Biochemist: Our target is actin-related protein 2/3 complex subunit 5 from Basidiomycota, and the binder is an 85-residue minibinder. The site poses a mixed problem. The target's Leu116, Leu131, Val147 and Met150 offer greasy surface, while its Glu117, Glu121 and Glu135 put negative charge close by. A binder has to cover the first without mishandling the second. The sequences are:
Target: MDNFRKIDIDQYDEDVISNEELVEPYPKSPEQALSDAKAKPTEVRTLIGRGDIAGALALILTDYPYGPNVVEAKTVTLQSLLEIVNSTKSSDISAAVKAISLDQRDALMKYLYKGLELGGEGEGINCAVLLGWHERLTEVAGTGCIVRAMSDRRTV
Starting binder: GSDEEMIKIIRRQITLIYKIIKKFKKGKDNSKEAKKALRRLFKHFVKLFEILKRNDGGEFEEEIKELEEELNKIDKKIKELEKSQ

Co-folded model of the target and the binder:
């Protein structure tokens, strides 16, 4: 696993990869990815309503869509992530983060950075809430989580 | 290598922090709690920078100096935000 040393351009055509490092494509079709993403919001809301924040996170952070070809699925998934984040009391964040897996913590960090980028450029996203989650996640997972999330080729 | 990747990560974070500072200066999402959280985000990137600085064998000395200057500018800008409440 050598994410930092080489760009592997042999796997993919040049048409979507320009002036950057190799990104990893999602293995499902855009249609299948969107269908999978749209199947989750009702259960997410149910889990939030029960106070099961870790369960809601685990649901959307498992097999999340990534890469340049599944934009609609990524949008739906980000919206579900933001709903969870915005519905969680500050005092509950640490427990939720501790209850999800290491891989899910890294995925959550990627989404937090995506949300911060969008919130810094536009409206409708509360950067203060996202910064609070970032702090709690970093306390639990360490700065290594930041490095892995920022280096991950699976772009959300 | 890994120092080169860490430099890229810190540069991206500098860009992100400048965007958030710009939003806060426009009066959006700039509560006292939000400014504290921005300060804490910045502290994590300073920690990553200190790891880079400690581990570099001199290959990226100029890039590290440039990053340090940018982090100092950001610190001053965050201090300005904290004063304006």
């Amino acid at each position: 696993m050598d994410n930092f040393r080489k760009i592997d351009i042999d796997q993919y055509d040049e048409d979507v990869i320009s002036n950057e490092e190799l990104v990893e494509p999602y293995p499902k079709s855009p249609e299948q990815a969107l269908s999978d993403a749209k199947a989750k919001p009702t259960e997410v809301r149910t889990l939030i309503g029960r106070g099961d924040i870790a369960g809601a996170l685990a649901l959307i952070l498992t097999d999340y869509p990534y890469g340049p070809n599944v934009v609609e699925a990524k949008t739906v998934t980000l919206q579900s992530l933001l709903e969870i984040v915005n519905s969680t009391k500050s005092s509950d964040i640490s427990a939720a983060v501790k209850a999800i897996s290491l891989d899910q913590r890294d995925a959550l960090m990627k989404y937090l950075y995506k949300g911060l980028e969008l919130g810094g450029e536009g409206e409708g996203i509360n950067c203060a809430v996202l910064l609070g989650w970032h702090e709690r996640l970093t306390e639990v997972a360490g700065t290594g989580c930041i490095v892995r999330a920022m280096s991950d080729r699976r772009t959300v | 290598g890994s120092d080169e990747e860490m430099i890229k990560i810190i540069r991206r974070q500098i860009t992100l922090i400048y965007k958030i500072i710009k939003k806060f200066k426009k009066g959006k999402d700039n509560s006292k709690e939000a400014k504290k959280a921005l300060r804490r985000l910045f502290k994590h990137f300073v920690k990553l920078f200190e790891i880079l600085k400690r581990n570099d064998g001199g290959e990226f000395e100029e890039e590290i100096k440039e990053l340090e200057e940018e982090l100092n500018k950001i610190d001053k800008k965050i201090k300005e935000l904290e004063k304006s409440q």

Structural biologist: Everything here is computed, not measured: a model predicts the poses, and its own rating of each interface supplies the verdicts on binding. In the starting pose, the binder's first two helices make the contacts. The start is our first incumbent.

Biochemist: Take L41V plus F45Y, both on helix 2. Leu41 lies against the target's Leu131 and His134, and Phe45 against its Tyr113. What happens?

Structural biologist: The pair is predicted to be harmful, so the incumbent stays. Val41 keeps both contacts and adds Glu135, while Tyr45 hydrogen-bonds to the target's Tyr113. Perhaps the smaller Val fills the greasy surface less well, but the contacts don't settle it.

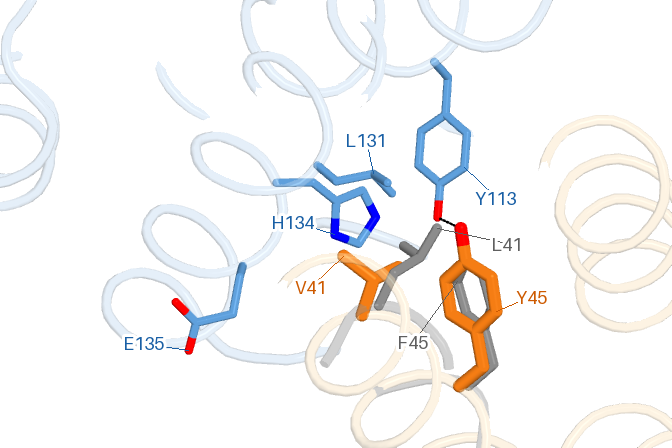
L41V and F45Y near the target's Tyr113, Leu131, His134 and Glu135, with the old side chains gray, the new ones orange and the target's residues blue. The close-ups each come from a single predicted structure, whose polar contacts are dashed; some don't hold up in repeat predictions, and the text doesn't count them.

Biochemist: On helix 1, consider K19E plus I20A. Lys19 forms a salt bridge with the target's Glu121, and Ile20 only grazes its Leu116.

Structural biologist: This candidate is predicted to be very harmful, and the incumbent stays. The model finds no pose it trusts, so there are no new contacts to read. Glu19 would bring negative charge towards the target's Glu121, a likely source of repulsion, though I20A may contribute too.

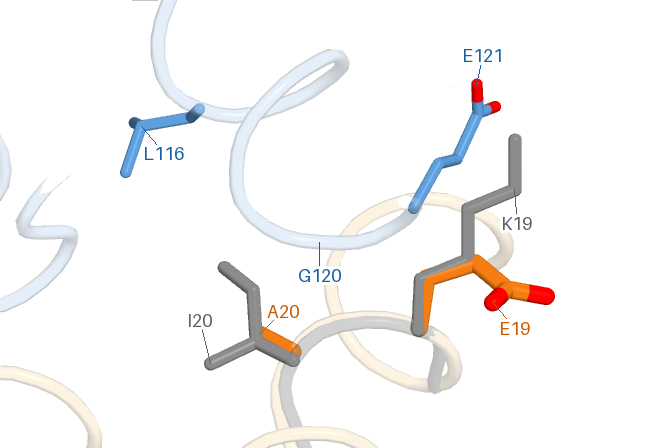
K19E and I20A near the target's Leu116, Gly120 and Glu121.

Biochemist: Now K8R plus F45Y. Lys8, on helix 1, has no lasting contact with the target, and Phe45 again starts against the target's Tyr113.

Structural biologist: Strongly harmful, by prediction; we keep the incumbent. Again the model can't place the binder reliably. K8R preserves the positive charge, so the hydroxyl added at 45 may be the costlier change, but the pair doesn't separate them.

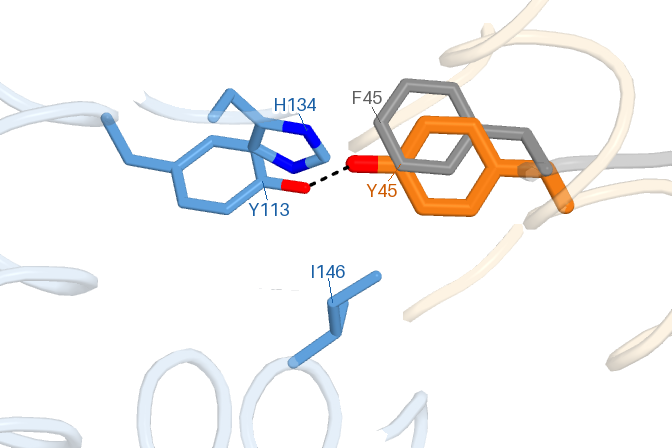
F45Y near the target's Tyr113, His134 and Ile146.

Biochemist: What about R12P plus R40K? Helix 1's Arg12 touches the target's Met150 and hydrogen-bonds to its backbone. Helix 2's Arg40 forms a salt bridge with the target's Glu135, close to the target's positively charged Arg136.

Structural biologist: Those swaps are predicted to be harmless together, and the incumbent is retained. Pro12 loses its contact with the target, yet Lys40 keeps the salt bridge. That fits Lys and Arg carrying the same charge.

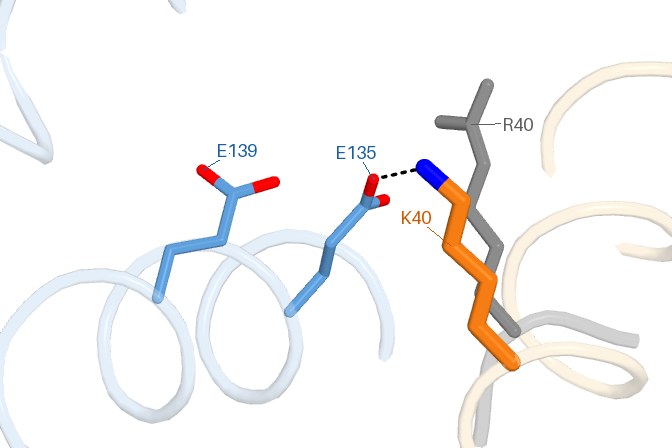
R40K near the target's Glu135 and Glu139.

Biochemist: Next, L41E plus L48A on helix 2. Leu41 covers the target's Leu131 and His134, while Leu48 sits against its Thr143.

Structural biologist: The prediction is severe harm, so nothing is carried forward. No dependable pose emerges. A charged Glu is a poor partner for the greasy Leu131 of the target, and Ala48 offers less surface than Leu; either could be at fault.

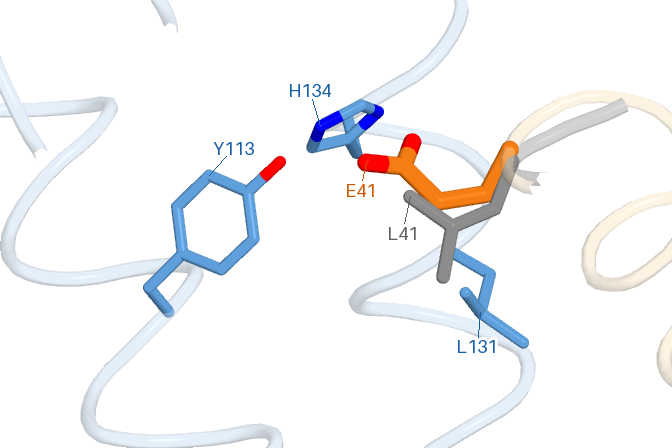
L41E near the target's Tyr113, Leu131 and His134.

Biochemist: And D29N plus F45Y? Asp29, in the loop between the helices, just brushes the target's Ile125, Asn126 and Cys127. Phe45 rests on the target's Tyr113.

Structural biologist: This one is also predicted to be very harmful, leaving the incumbent in place. The pose is unreliable once more. D29N removes a charge and F45Y adds a polar group, and the contacts can't say which matters.

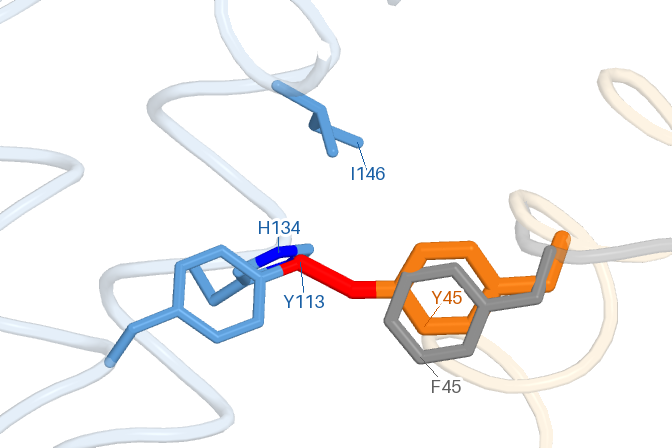
F45Y near the target's Tyr113, His134 and Ile146.

Biochemist: Consider E5I plus I9V on helix 1. Glu5 skims the target's Ser151, and Ile9 covers the target's Val147 and Met150.

Structural biologist: Harmless, the model predicts, though with no gain the incumbent stays. Val9 holds both of Ile9's contacts, and Ile5 makes only glancing ones with the target's Val147 and Ser151. Val is slightly smaller but still greasy, which probably explains the tolerance.

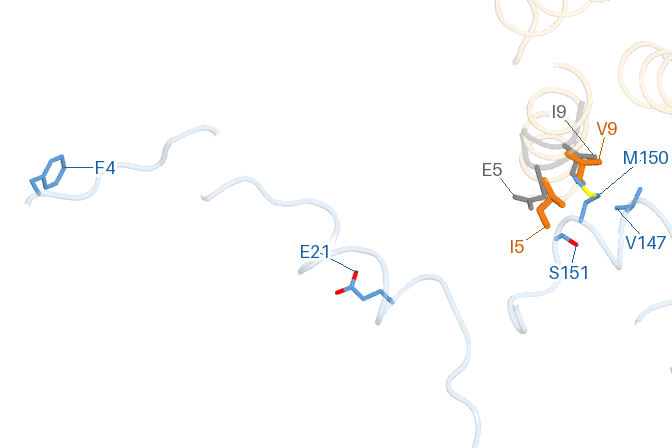
I9V and E5I near the target's Phe4, Glu21, Val147, Met150 and Ser151.

Biochemist: Keep I9V but pair it with R12K. Arg12 touches the target's Met150 and hydrogen-bonds to its backbone.

Structural biologist: That combination is predicted to be harmful, and we hold on to the incumbent. Val9 keeps its contacts; Lys12 still touches Met150 but loses the hydrogen bond. That loss can't be the whole story, because R12P gave it up harmlessly alongside R40K.

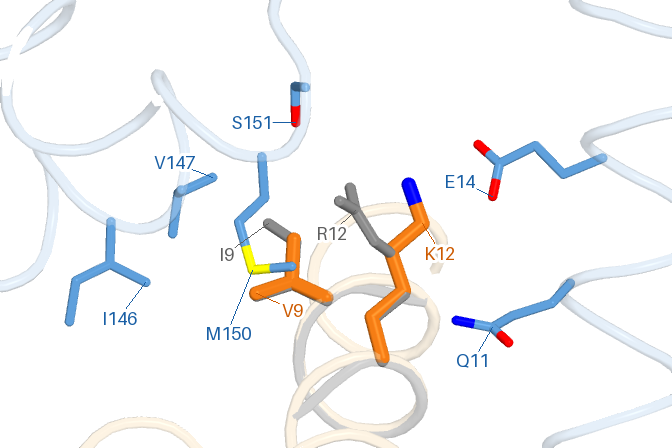
I9V and R12K near the target's Gln11, Glu14, Ile146, Val147, Met150 and Ser151.

Biochemist: Try R40N plus L41F, neighbors on helix 2. Arg40 has its salt bridge with the target's Glu135, and Leu41 its contacts with the target's Leu131 and His134.

Structural biologist: Together they are predicted to be hugely helpful, and this candidate becomes the incumbent. Phe41 keeps Leu41's contacts and reaches the target's Tyr113 and Leu116 as well. Asn40 still touches Glu135, without the salt bridge. The larger greasy ring plausibly helps, but R40N came with it, so the credit is shared.

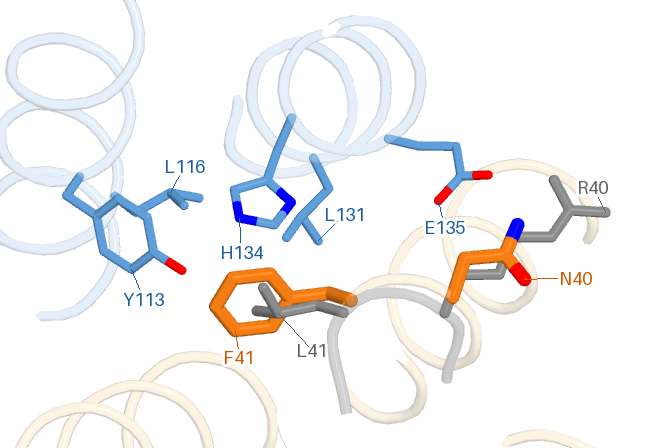
L41F and R40N near the target's Tyr113, Leu116, Leu131, His134 and Glu135.

Biochemist: On that new incumbent, test R12K plus K23Y in helix 1. Arg12 now only touches the target's Met150, while Lys23 hydrogen-bonds to the backbone of the target's Gly119, Gly122 and Ile125.

Structural biologist: The verdict is predicted harm, so both swaps are dropped. The binder settles differently. Lys12 still meets Met150, and Tyr23 trades the old hydrogen bonds for ones to the target's Asn126 and Cys127 backbone. Nothing in these contacts clearly accounts for the decline.

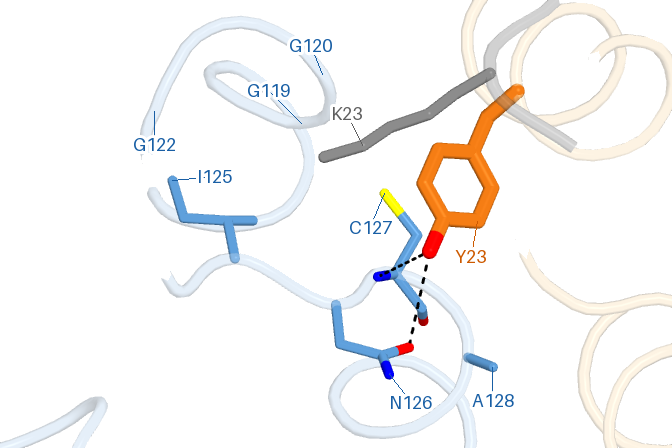
K23Y near the target's Gly119, Gly120, Gly122, Ile125, Asn126, Cys127 and Ala128.

Biochemist: Then K23Y with Q13A instead. Gln13, also on helix 1, hydrogen-bonds to the target's Tyr113 and touches its Met150.

Structural biologist: This pair is predicted to be helpful, and it becomes the incumbent. Ala13 merely grazes Met150. Tyr23 touches the target's Cys127 and hydrogen-bonds to its backbone, while Phe24 gains the target's Leu131. Tyr can offer both a ring and a polar group, which may suit this spot, but Q13A could share the credit.

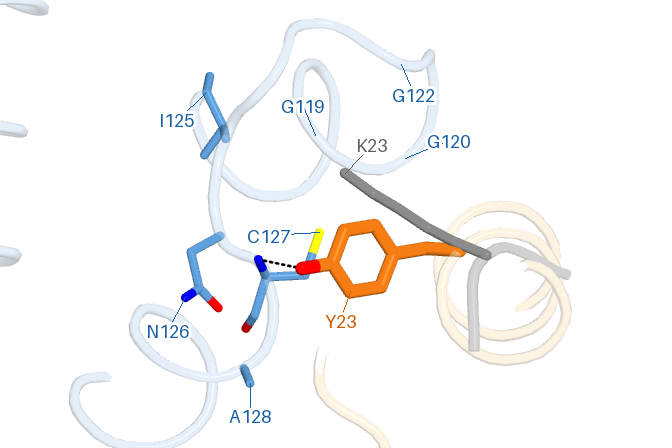
K23Y near the target's Gly119, Gly120, Gly122, Ile125, Asn126, Cys127 and Ala128.

Biochemist: Now Y23H plus F41L. Tyr23 holds the target's Cys127, and Phe41 spans the target's Tyr113, Leu116, Leu131 and His134.

Structural biologist: Very harmful, according to the prediction; the incumbent survives. His23 still touches Cys127 but hydrogen-bonds to the backbone of the target's Gly119 instead. Leu41 loses Tyr113 and Leu116. His is more polar than Tyr, a possible drawback, though the two swaps remain entangled.

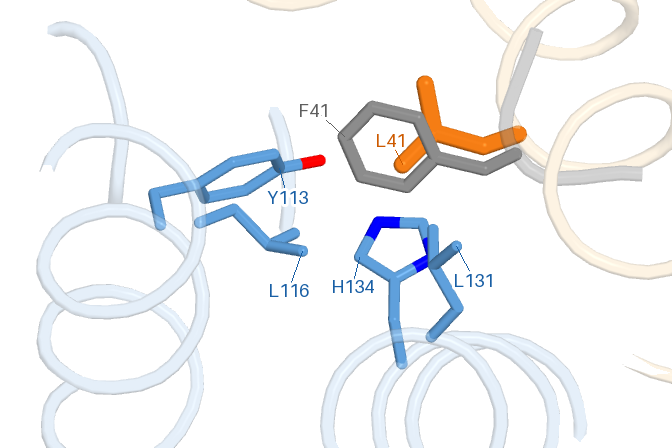
F41L near the target's Tyr113, Leu116, Leu131 and His134.

Biochemist: What of D29H plus A37S? The loop's Asp29 now lies against the target's Ala128, and helix 2's Ala37 against its Leu131.

Structural biologist: The two are predicted to be harmless, and the incumbent stays. His29 moves its contact to the target's Asn126, with a hydrogen bond. Ser37 keeps Leu131 and adds a hydrogen bond to the target's Glu135. Ser is nearly as small as Ala, so it likely fits, but the extra hydrogen bonds bring no predicted gain.

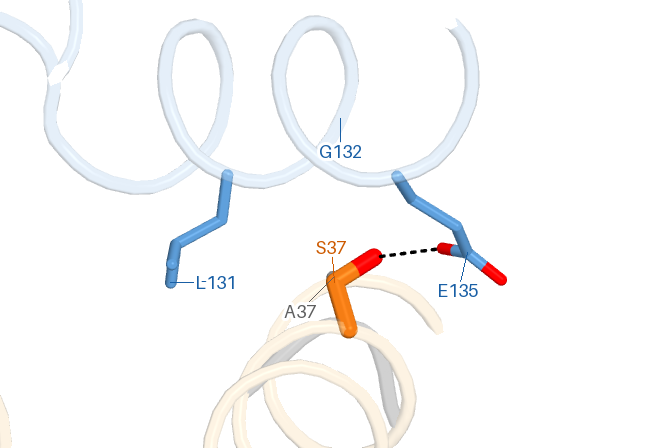
A37S near the target's Leu131, Gly132 and Glu135.

Biochemist: Consider I20Y plus Y23I on helix 1. Ile20 covers the target's Leu116 and Leu131; Tyr23 is anchored at the target's Cys127.

Structural biologist: Great harm is predicted, so the incumbent remains. Tyr20 keeps Leu116 but loses Leu131, and Ile23 only skims the target's Gly119 and Gly120. An Ile side chain cannot hydrogen-bond, so Tyr23's link to the Cys127 backbone disappears. Either swap might be to blame.

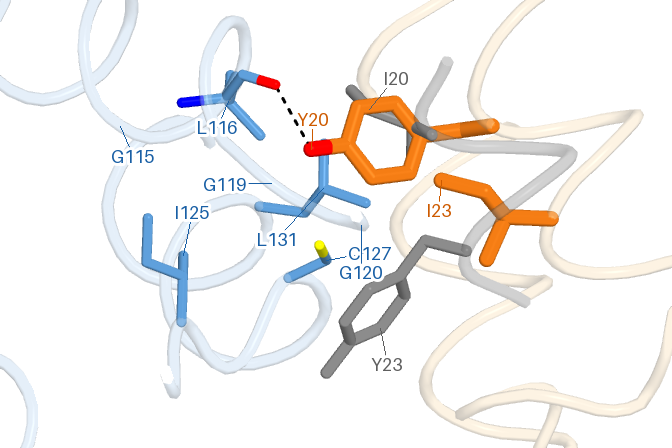
I20Y and Y23I near the target's Gly115, Leu116, Gly119, Gly120, Ile125, Cys127 and Leu131.

Biochemist: Try A37S with F41L. Ala37 rests on the target's Leu131, and Phe41 has its four contacts.

Structural biologist: It is predicted to be harmless, with the incumbent unchanged. Ser37 again adds the hydrogen bond to Glu135, while Leu41 keeps only Leu131 and His134. Leu is still greasy, which may be enough here. The result also cautions against crediting Phe41 alone for the earlier gain.

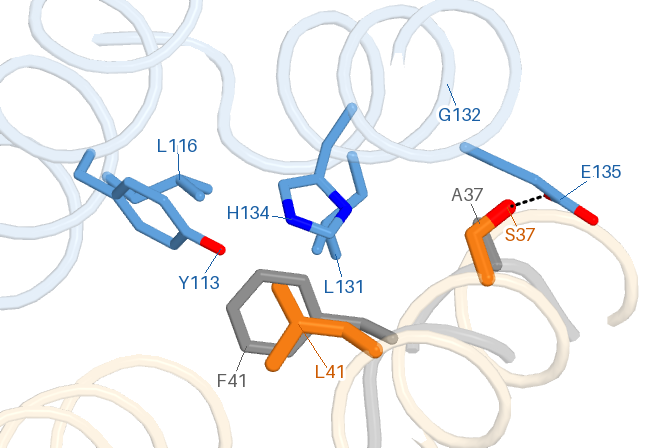
F41L and A37S near the target's Tyr113, Leu116, Leu131, Gly132, His134 and Glu135.

Biochemist: And Y23R plus F45I? Tyr23 holds the target's Cys127, and Phe45 now covers the target's Tyr113, Ile146 and Met150.

Structural biologist: No real change is predicted: harmless, and the incumbent stays. The binder shifts. Arg23 touches the target's Gly119 and Cys127 and hydrogen-bonds to Gly119's backbone; Ile45 barely meets Ile146. Arg can still hydrogen-bond, unlike Ile at 23, which may help it pass.

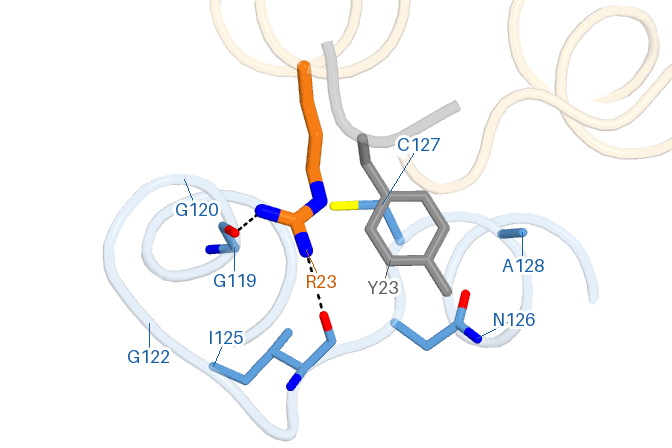
Y23R near the target's Gly119, Gly120, Gly122, Ile125, Asn126, Cys127 and Ala128.

Biochemist: Finally for this pocket, F24I plus F45I. Phe24, on helix 1, sits on the target's Leu131, and Phe45 has the same three contacts as before.

Structural biologist: That candidate is predicted to be extremely harmful, and the incumbent is kept. Neither Ile holds a lasting contact with the target. Two aromatic rings are lost at once, probably leaving greasy surface poorly covered. F45I was harmless beside Y23R, so F24I draws suspicion, but no candidate isolates it.

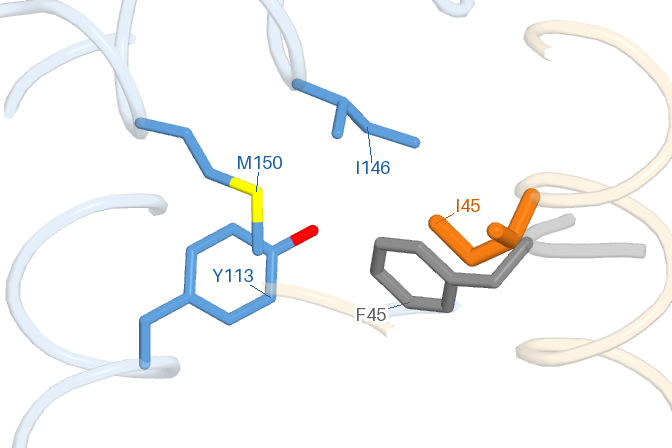
F45I near the target's Tyr113, Ile146 and Met150.

Biochemist: Which design finishes on top?

Structural biologist: The one carrying R40N, L41F, Q13A and K23Y. It is predicted to be far better than the start.
Final binder: GSDEEMIKIIRRAITLIYKIIKYFKKGKDNSKEAKKALRNFFKHFVKLFEILKRNDGGEFEEEIKELEEELNKIDKKIKELEKSQ

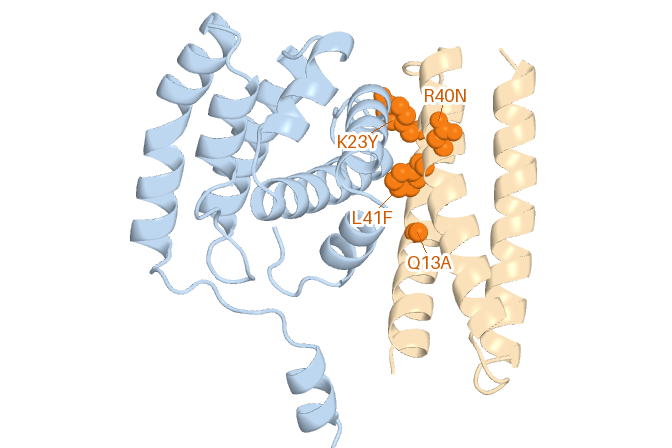
The whole final complex, with the target pale blue, the binder pale orange and the side chains that differ from the start as orange spheres.

Biochemist: So what does this target want from a binder?

Structural biologist: The predictions favor a greasy core. Keep Ile20, Phe24 and Phe41 over the target's Leu116 and Leu131, with Ile9 and Phe45 towards its Met150. Leu also passes at 41, and Val at 9. Avoid Glu at 41 and be wary of Tyr at 45, which sat in three losing pairs; Ile at 45 gave mixed results.

Biochemist: And the polar positions?

Structural biologist: Keep Lys19 facing the target's Glu121, since reversing its charge was part of a heavy loss. At 23, favor a side chain that reaches the target's Gly119 to Cys127 stretch and hydrogen-bonds there: Tyr is the choice, Arg is tolerated, and His and Ile fell in losing pairs. At 40, Asn works beside Glu135, so a salt bridge there seems dispensable. Arg12 is safer than Lys, although harmless R12P leaves its role unclear. Position 37 accepts Ala or Ser. Because the swaps came in pairs, most of these preferences are leads to test singly.